The surface this binder covers is a hydrophobic stretch of helix, the strands beside it and the loops at its rim, with several arginines along the way. It belongs to an SRPBCC family protein from Actinomycetes. Every structure and binding outcome here comes from prediction, and none from measurement.

The target sequence, possibly one domain of the protein, is: MTHPELDPIDRLAVLAAALPGATVGQRRIAAPFDTVWRVIADLENSTPRYEPGVAQVRVIEQRGEFLRVLVRDTAGGEDTMDARLRPGWCLMQSATIVIAFAARRVGEETLLAHLEHQRDRTPAPGPSESQLHRAALAKIDRELHTIEKLATRPEH

The starting design, a 63-residue minibinder, is: MTKQEKKVKRLHKKNKKLVKGLMKVNPAVAEVLEEVLEKEGEYDEQELKDAEKFLKKLIKEAQ

The binder's second helix lies across the target's Arg11, Val14 and Leu15 and reaches the strands. A loop then leads into its third helix, which covers target residues Ala17 to Pro20. Each variant is made from, and compared with, the best design so far, which I call the template.

We begin with V32W, at a binder valine that nestles against the target's Arg11, Val14 and Leu15. With this mutation in place, the binder is predicted to underperform the template badly. No reliable bound arrangement emerges, probably because an indole is too large for the valine's space.

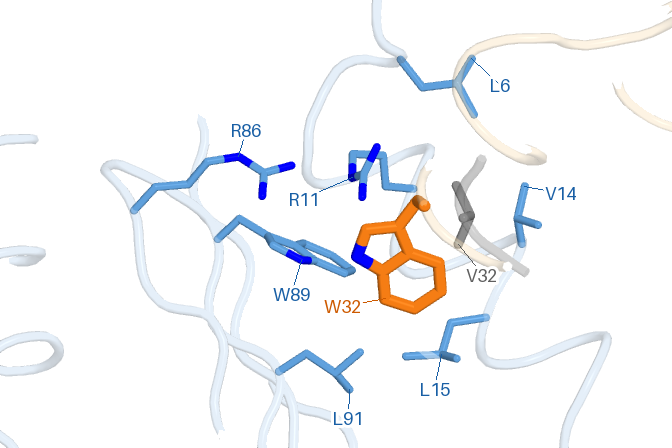
V32W laid onto the template's pose, with the old side chain gray, the new one orange and target residues, including Arg11, Val14 and Leu15, blue. Only one of the repeated predictions is pictured each time, with dashes for its possible hydrogen bonds; the text goes by what most predictions agree on, which may be fewer bonds.

F54W enlarges a ring on the third helix that rests on the target's Ala17 and Ala18. This variant, modelled with the target, is seemingly a weaker binder. Its placement is uncertain, though I suspect the shallow alanine patch accommodates a phenyl ring more easily than an indole.

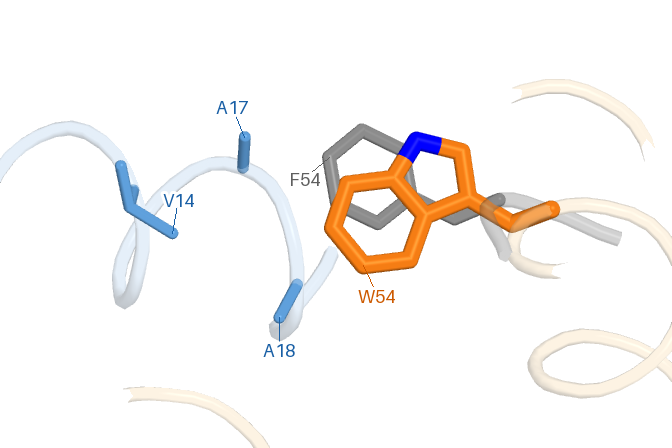
F54W beside target residues Val14, Ala17 and Ala18.

E35D shortens a glutamate that pairs with the target's Arg11 and Arg84, lies against Trp89 and Leu91, and hydrogen bonds to that tryptophan. The short version: much worse predicted binding. The complex is no longer well defined. Since the charge is unchanged, the missing reach is the likely problem.

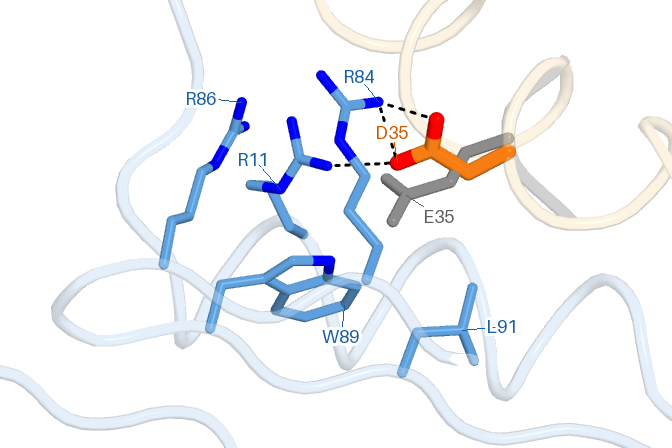
E35D among target residues Arg11, Arg84, Trp89 and Leu91.

E31D makes the same trim one turn earlier, where the glutamate forms a salt bridge with the target's Arg11 but sits near its Glu5. With E31D in place, the binder is predicted to outbind the template by a wide margin. Asp31 keeps both the bridge and the like-charged neighbour, and adds contact with the target's His3. The shorter side chain may hold the bridge with less loss of freedom. This becomes the template.

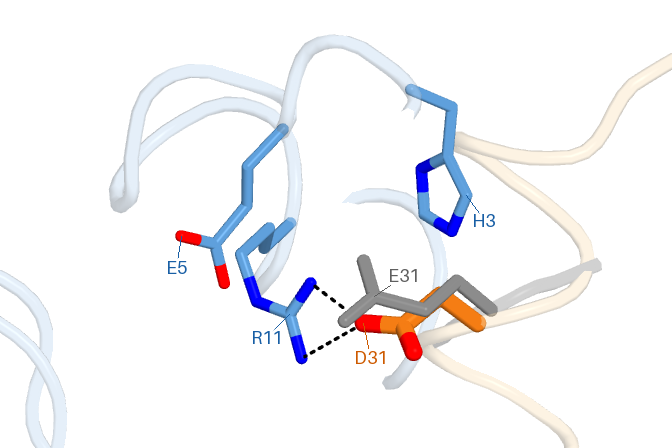
E31D with target residues His3, Glu5 and Arg11.

E47P replaces a third-helix glutamate that touches the target's Leu19 and pairs with its Arg119. Modelled in complex, the variant seems about the same as a binder, and the template stays. Pro47 makes no lasting contact, and binder Glu35 loses its polar links to the target's Arg11 and Trp89. New packing may compensate, as binder Ala28, Val32 and Val36 pick up the target's Glu5, Trp89 and Leu19, respectively.

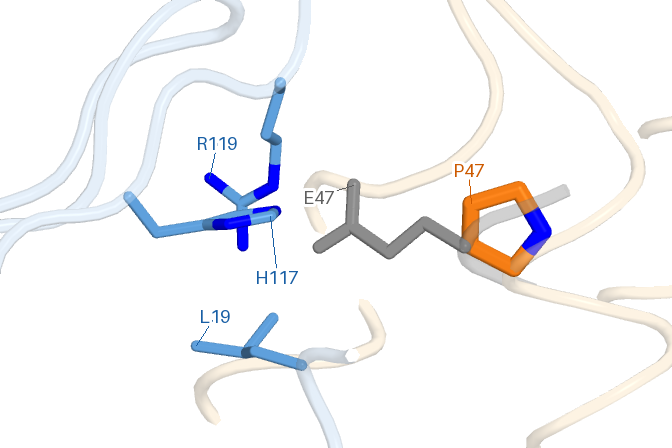
E47P near target residues Leu19, His117 and Arg119.

E35D now comes on the Asp31 background, where the glutamate bridges to the target's Arg11 and lies along Arg84, Trp89 and Leu91. In short, binding is expected to be far worse. Again the binder finds no convincing seat, which supports the argument about reach.

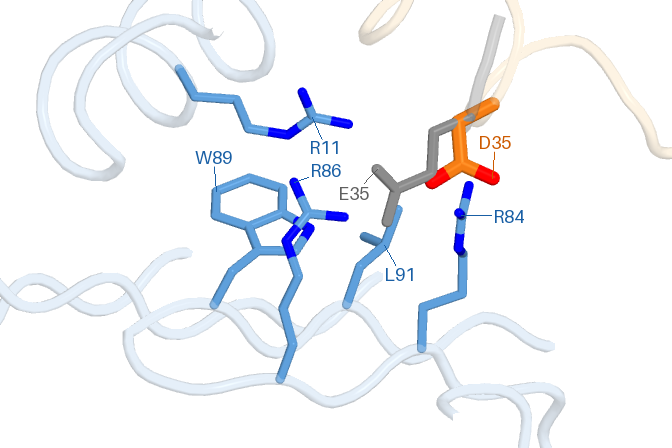
E35D on the Asp31 template, with target residues Arg11, Arg84, Trp89 and Leu91.

V32I and K39D come together. The valine sits on the target's Arg11, Val14 and Leu15, while the loop lysine pairs with the target's Asp82 and touches Gln93. With both in place, the modelled binder appears to underperform the template. Ile32 adds the target's Trp89 to its contacts, and Asp39 pairs with Arg84 while remaining against Asp82. Adjacent acids or crowding at position 32 could be responsible, but I cannot separate them.

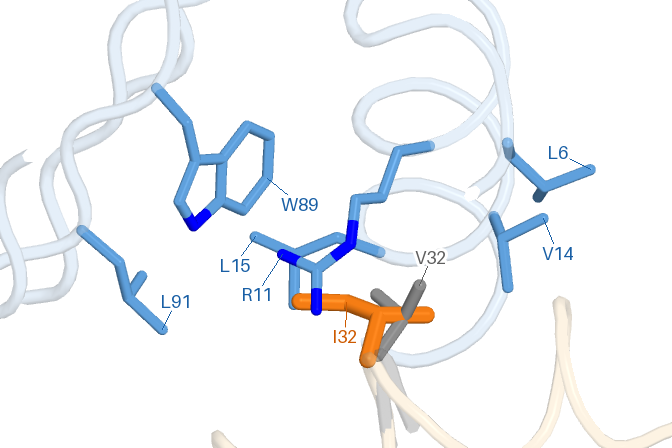
V32I among target residues Arg11, Val14, Leu15 and Trp89.

A28L with E35W changes the alanine on the target's Leu6 and the glutamate spanning its Arg11 and Trp89. This variant, modelled with the target, is seemingly a far weaker binder. It has no dependable docking position; lost polar bonds and added bulk at either site are all plausible causes.

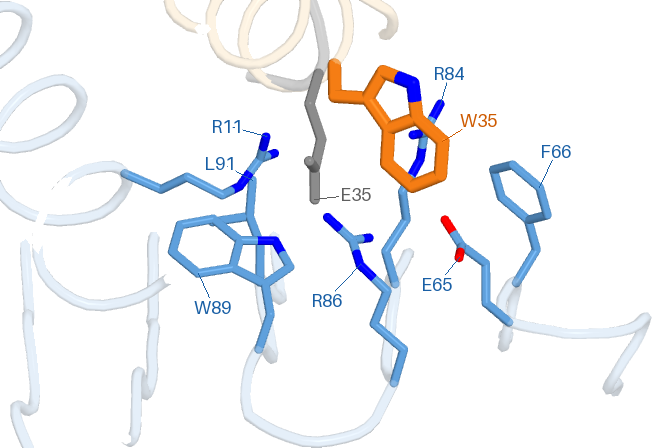
E35W laid onto the template's pose, near target residues Arg11, Arg84, Arg86 and Trp89.

E35W with F54I replaces that same glutamate along with the ring over the target's Ala17 and Ala18. The short version: much poorer predicted binding. There is no trustworthy complex to inspect. Losing Glu35 is the natural suspect, though Ile54 may contribute.

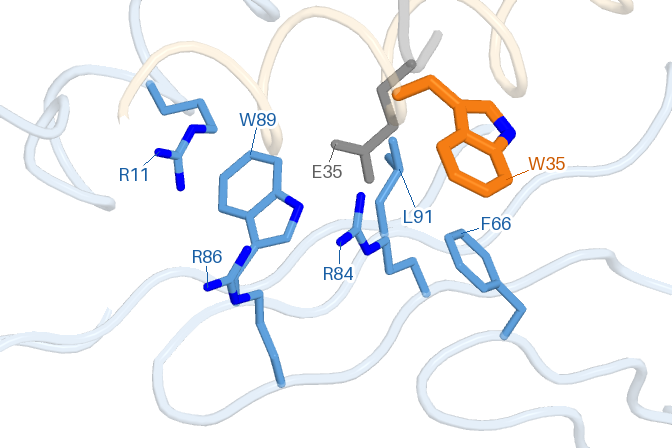
E35W with target residues Arg11, Phe66, Arg84 and Trp89.

E35D with F54L treats those same contacts more conservatively, retaining an acid and a hydrophobe. With the pair in place, the binder is predicted to fall far below the template. Its position is again unresolved, as with E35D alone, so this says little about the leucine.

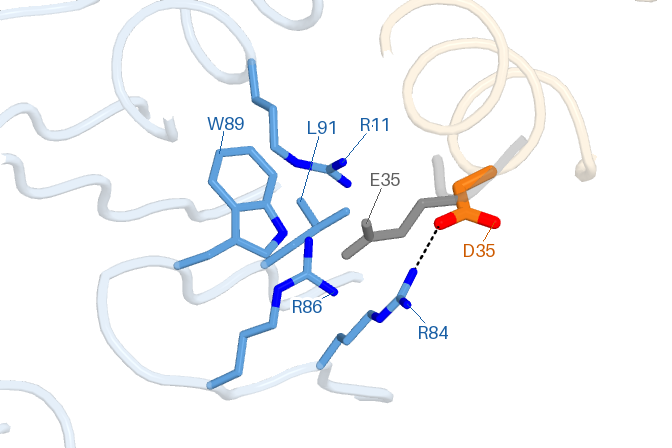
E35D beside target residues Arg11, Arg84, Arg86 and Trp89.

E47M puts a neutral, flexible chain where glutamate meets the target's Leu19 and Arg119. Modelled in complex, it looks a much weaker binder. Met47 keeps the Leu19 contact and loses the salt bridge. Proline lost that bridge too without an evident penalty, so the contacts do not explain this drop.

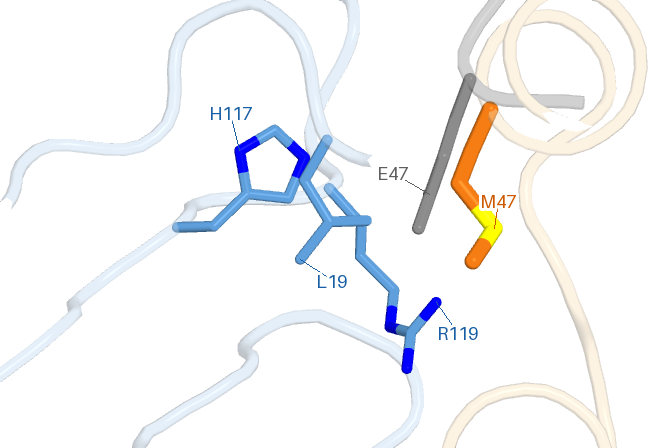
E47M with target residues Leu19, His117 and Arg119.

A28F puts a ring in place of the methyl group resting on the target's Leu6. In brief, expected binding is far worse. Phe28 spreads over the target's Pro4, Glu5 and Leu6, but distant contacts shift. Binder Leu33 leaves the target's Val14, binder Tyr43 leaves Arg119, and binder Lys39 loses its Asp82 bridge and approaches the like-charged Arg119. The ring probably levers the binder out of position, and new bonds from binder Glu40 to the target's Arg68 and Asp82 seem not to compensate.

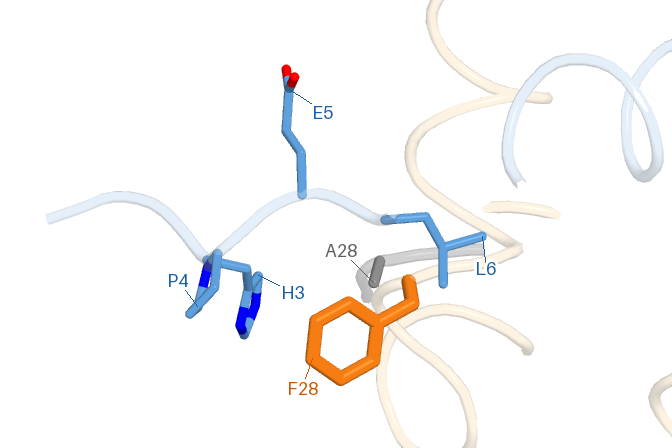
A28F against target residues His3, Pro4, Glu5 and Leu6.

K39Y replaces the lysine that pairs with the target's Asp82 and touches its Gln93. With K39Y in place, the binder is predicted to outbind the template. Tyr39 still touches both, extends to the target's Ser94, Ala95 and Arg119, and hydrogen bonds to the Ala95 backbone. That broader fit likely outweighs the lost salt bridge. The template now carries E31D and K39Y.

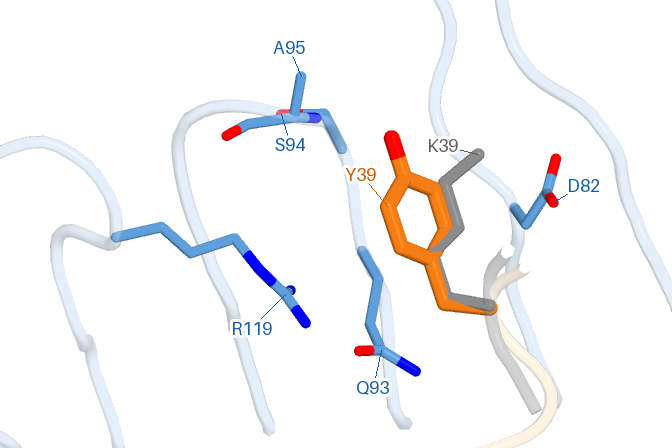
K39Y among target residues Asp82, Gln93, Ser94, Ala95 and Arg119.

F54L, this time alone, removes the ring from the target's Ala17 and Ala18. The modelled variant is seemingly a weaker binder. Leu54 touches the same alanines, and binder Glu35 gains a bridge to the target's Arg86, so no lost partner accounts for it. Perhaps a flat ring simply covers this patch better.

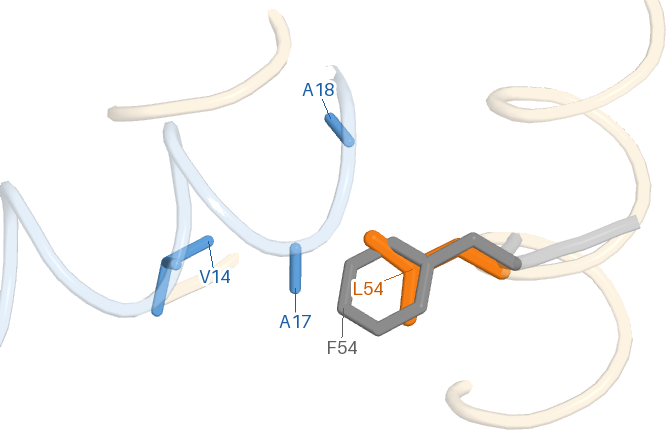
F54L over target residues Val14, Ala17 and Ala18.

V36Y comes with D44P. The valine touches the target's Leu15 and hydrogen bonds through its backbone to Gln93, while the loop aspartate lies against the target's Arg119. The short version: better predicted binding. Tyr36 keeps the valine's contacts and reaches the target's Leu19, and Pro44 stays on Arg119. Binder Glu35 gains a bridge to the target's Arg86 and binder Glu47 a hydrogen bond to His117, while Tyr39 lets go of Arg119. Wider hydrophobic cover, a stiffer loop or both may help. Both mutations join the template.

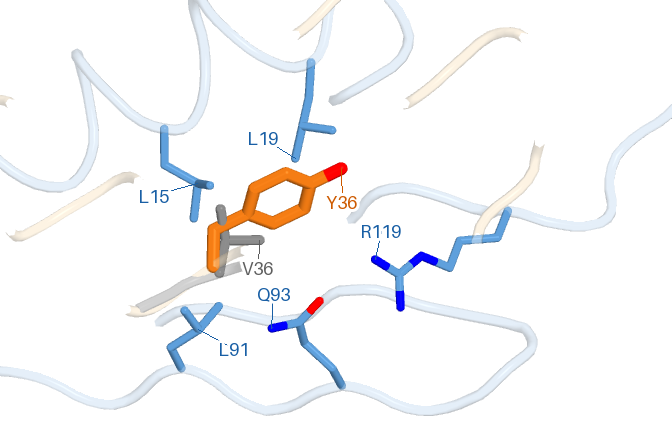
V36Y with target residues Leu15, Leu19, Leu91 and Gln93.

Y39S with D50W shrinks the tyrosine lying along the target's Gln93 to Ala95 and enlarges an aspartate touching its Pro20. With both in place, the binder is predicted to roughly match the template, which is retained. Ser39 hydrogen bonds to the target's Asp82 and touches Gln93; Trp50 covers the target's Ala18 and Pro20 and bonds to the Ala17 backbone. Binder Glu35 and Glu40 also gain polar links to the target's Arg84 and Asp82, respectively. Gains and losses may cancel, or each mutation may matter little.

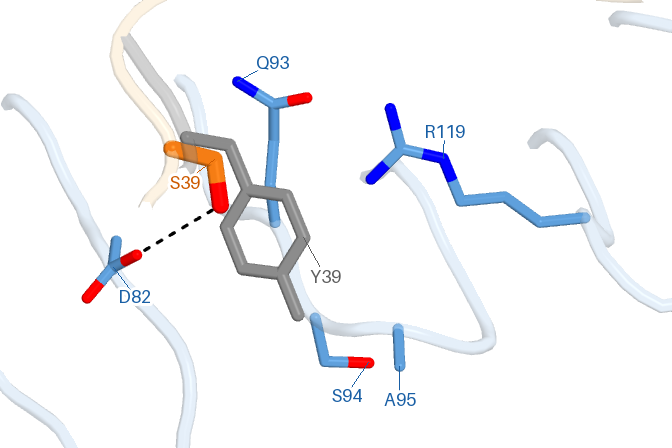
Y39S near target residues Asp82, Gln93, Ser94 and Ala95.

The best design overall carries E31D, V36Y, K39Y and D44P. Its interface is confidently modelled, and it is predicted to bind far better than the start.

Its sequence is: MTKQEKKVKRLHKKNKKLVKGLMKVNPAVADVLEEYLEYEGEYPEQELKDAEKFLKKLIKEAQ

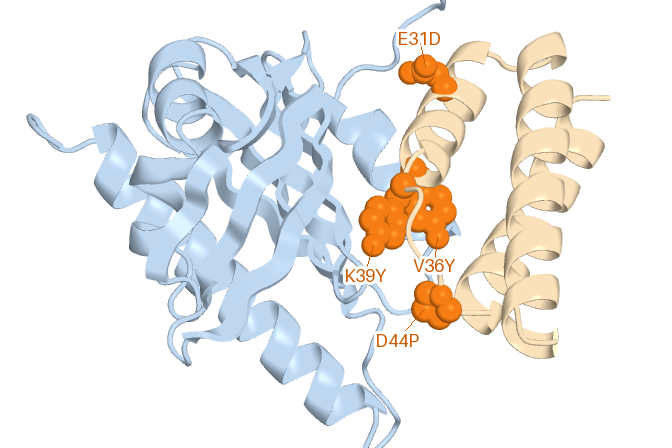
The final complex, with the target pale blue, the binder pale orange and the side chains that differ from the start as orange spheres.

For this target, the predictions favor a compact hydrophobic centre, with binder Val29, Val32 and Leu33 gathered around the target's Val14, and Phe54 over its Ala17 and Ala18. Beside that centre they favor acids of particular lengths: aspartate at binder position 31, next to the target's Arg11, and glutamate at 35, reaching both Arg11 and Trp89. Further along the binder there is room for tyrosine at 39, and for tyrosine at 36 together with proline at 44. They argue against large aromatics at binder positions 28 and 32, methionine at 47, tryptophan or leucine at 54 and, most consistently, replacing Glu35.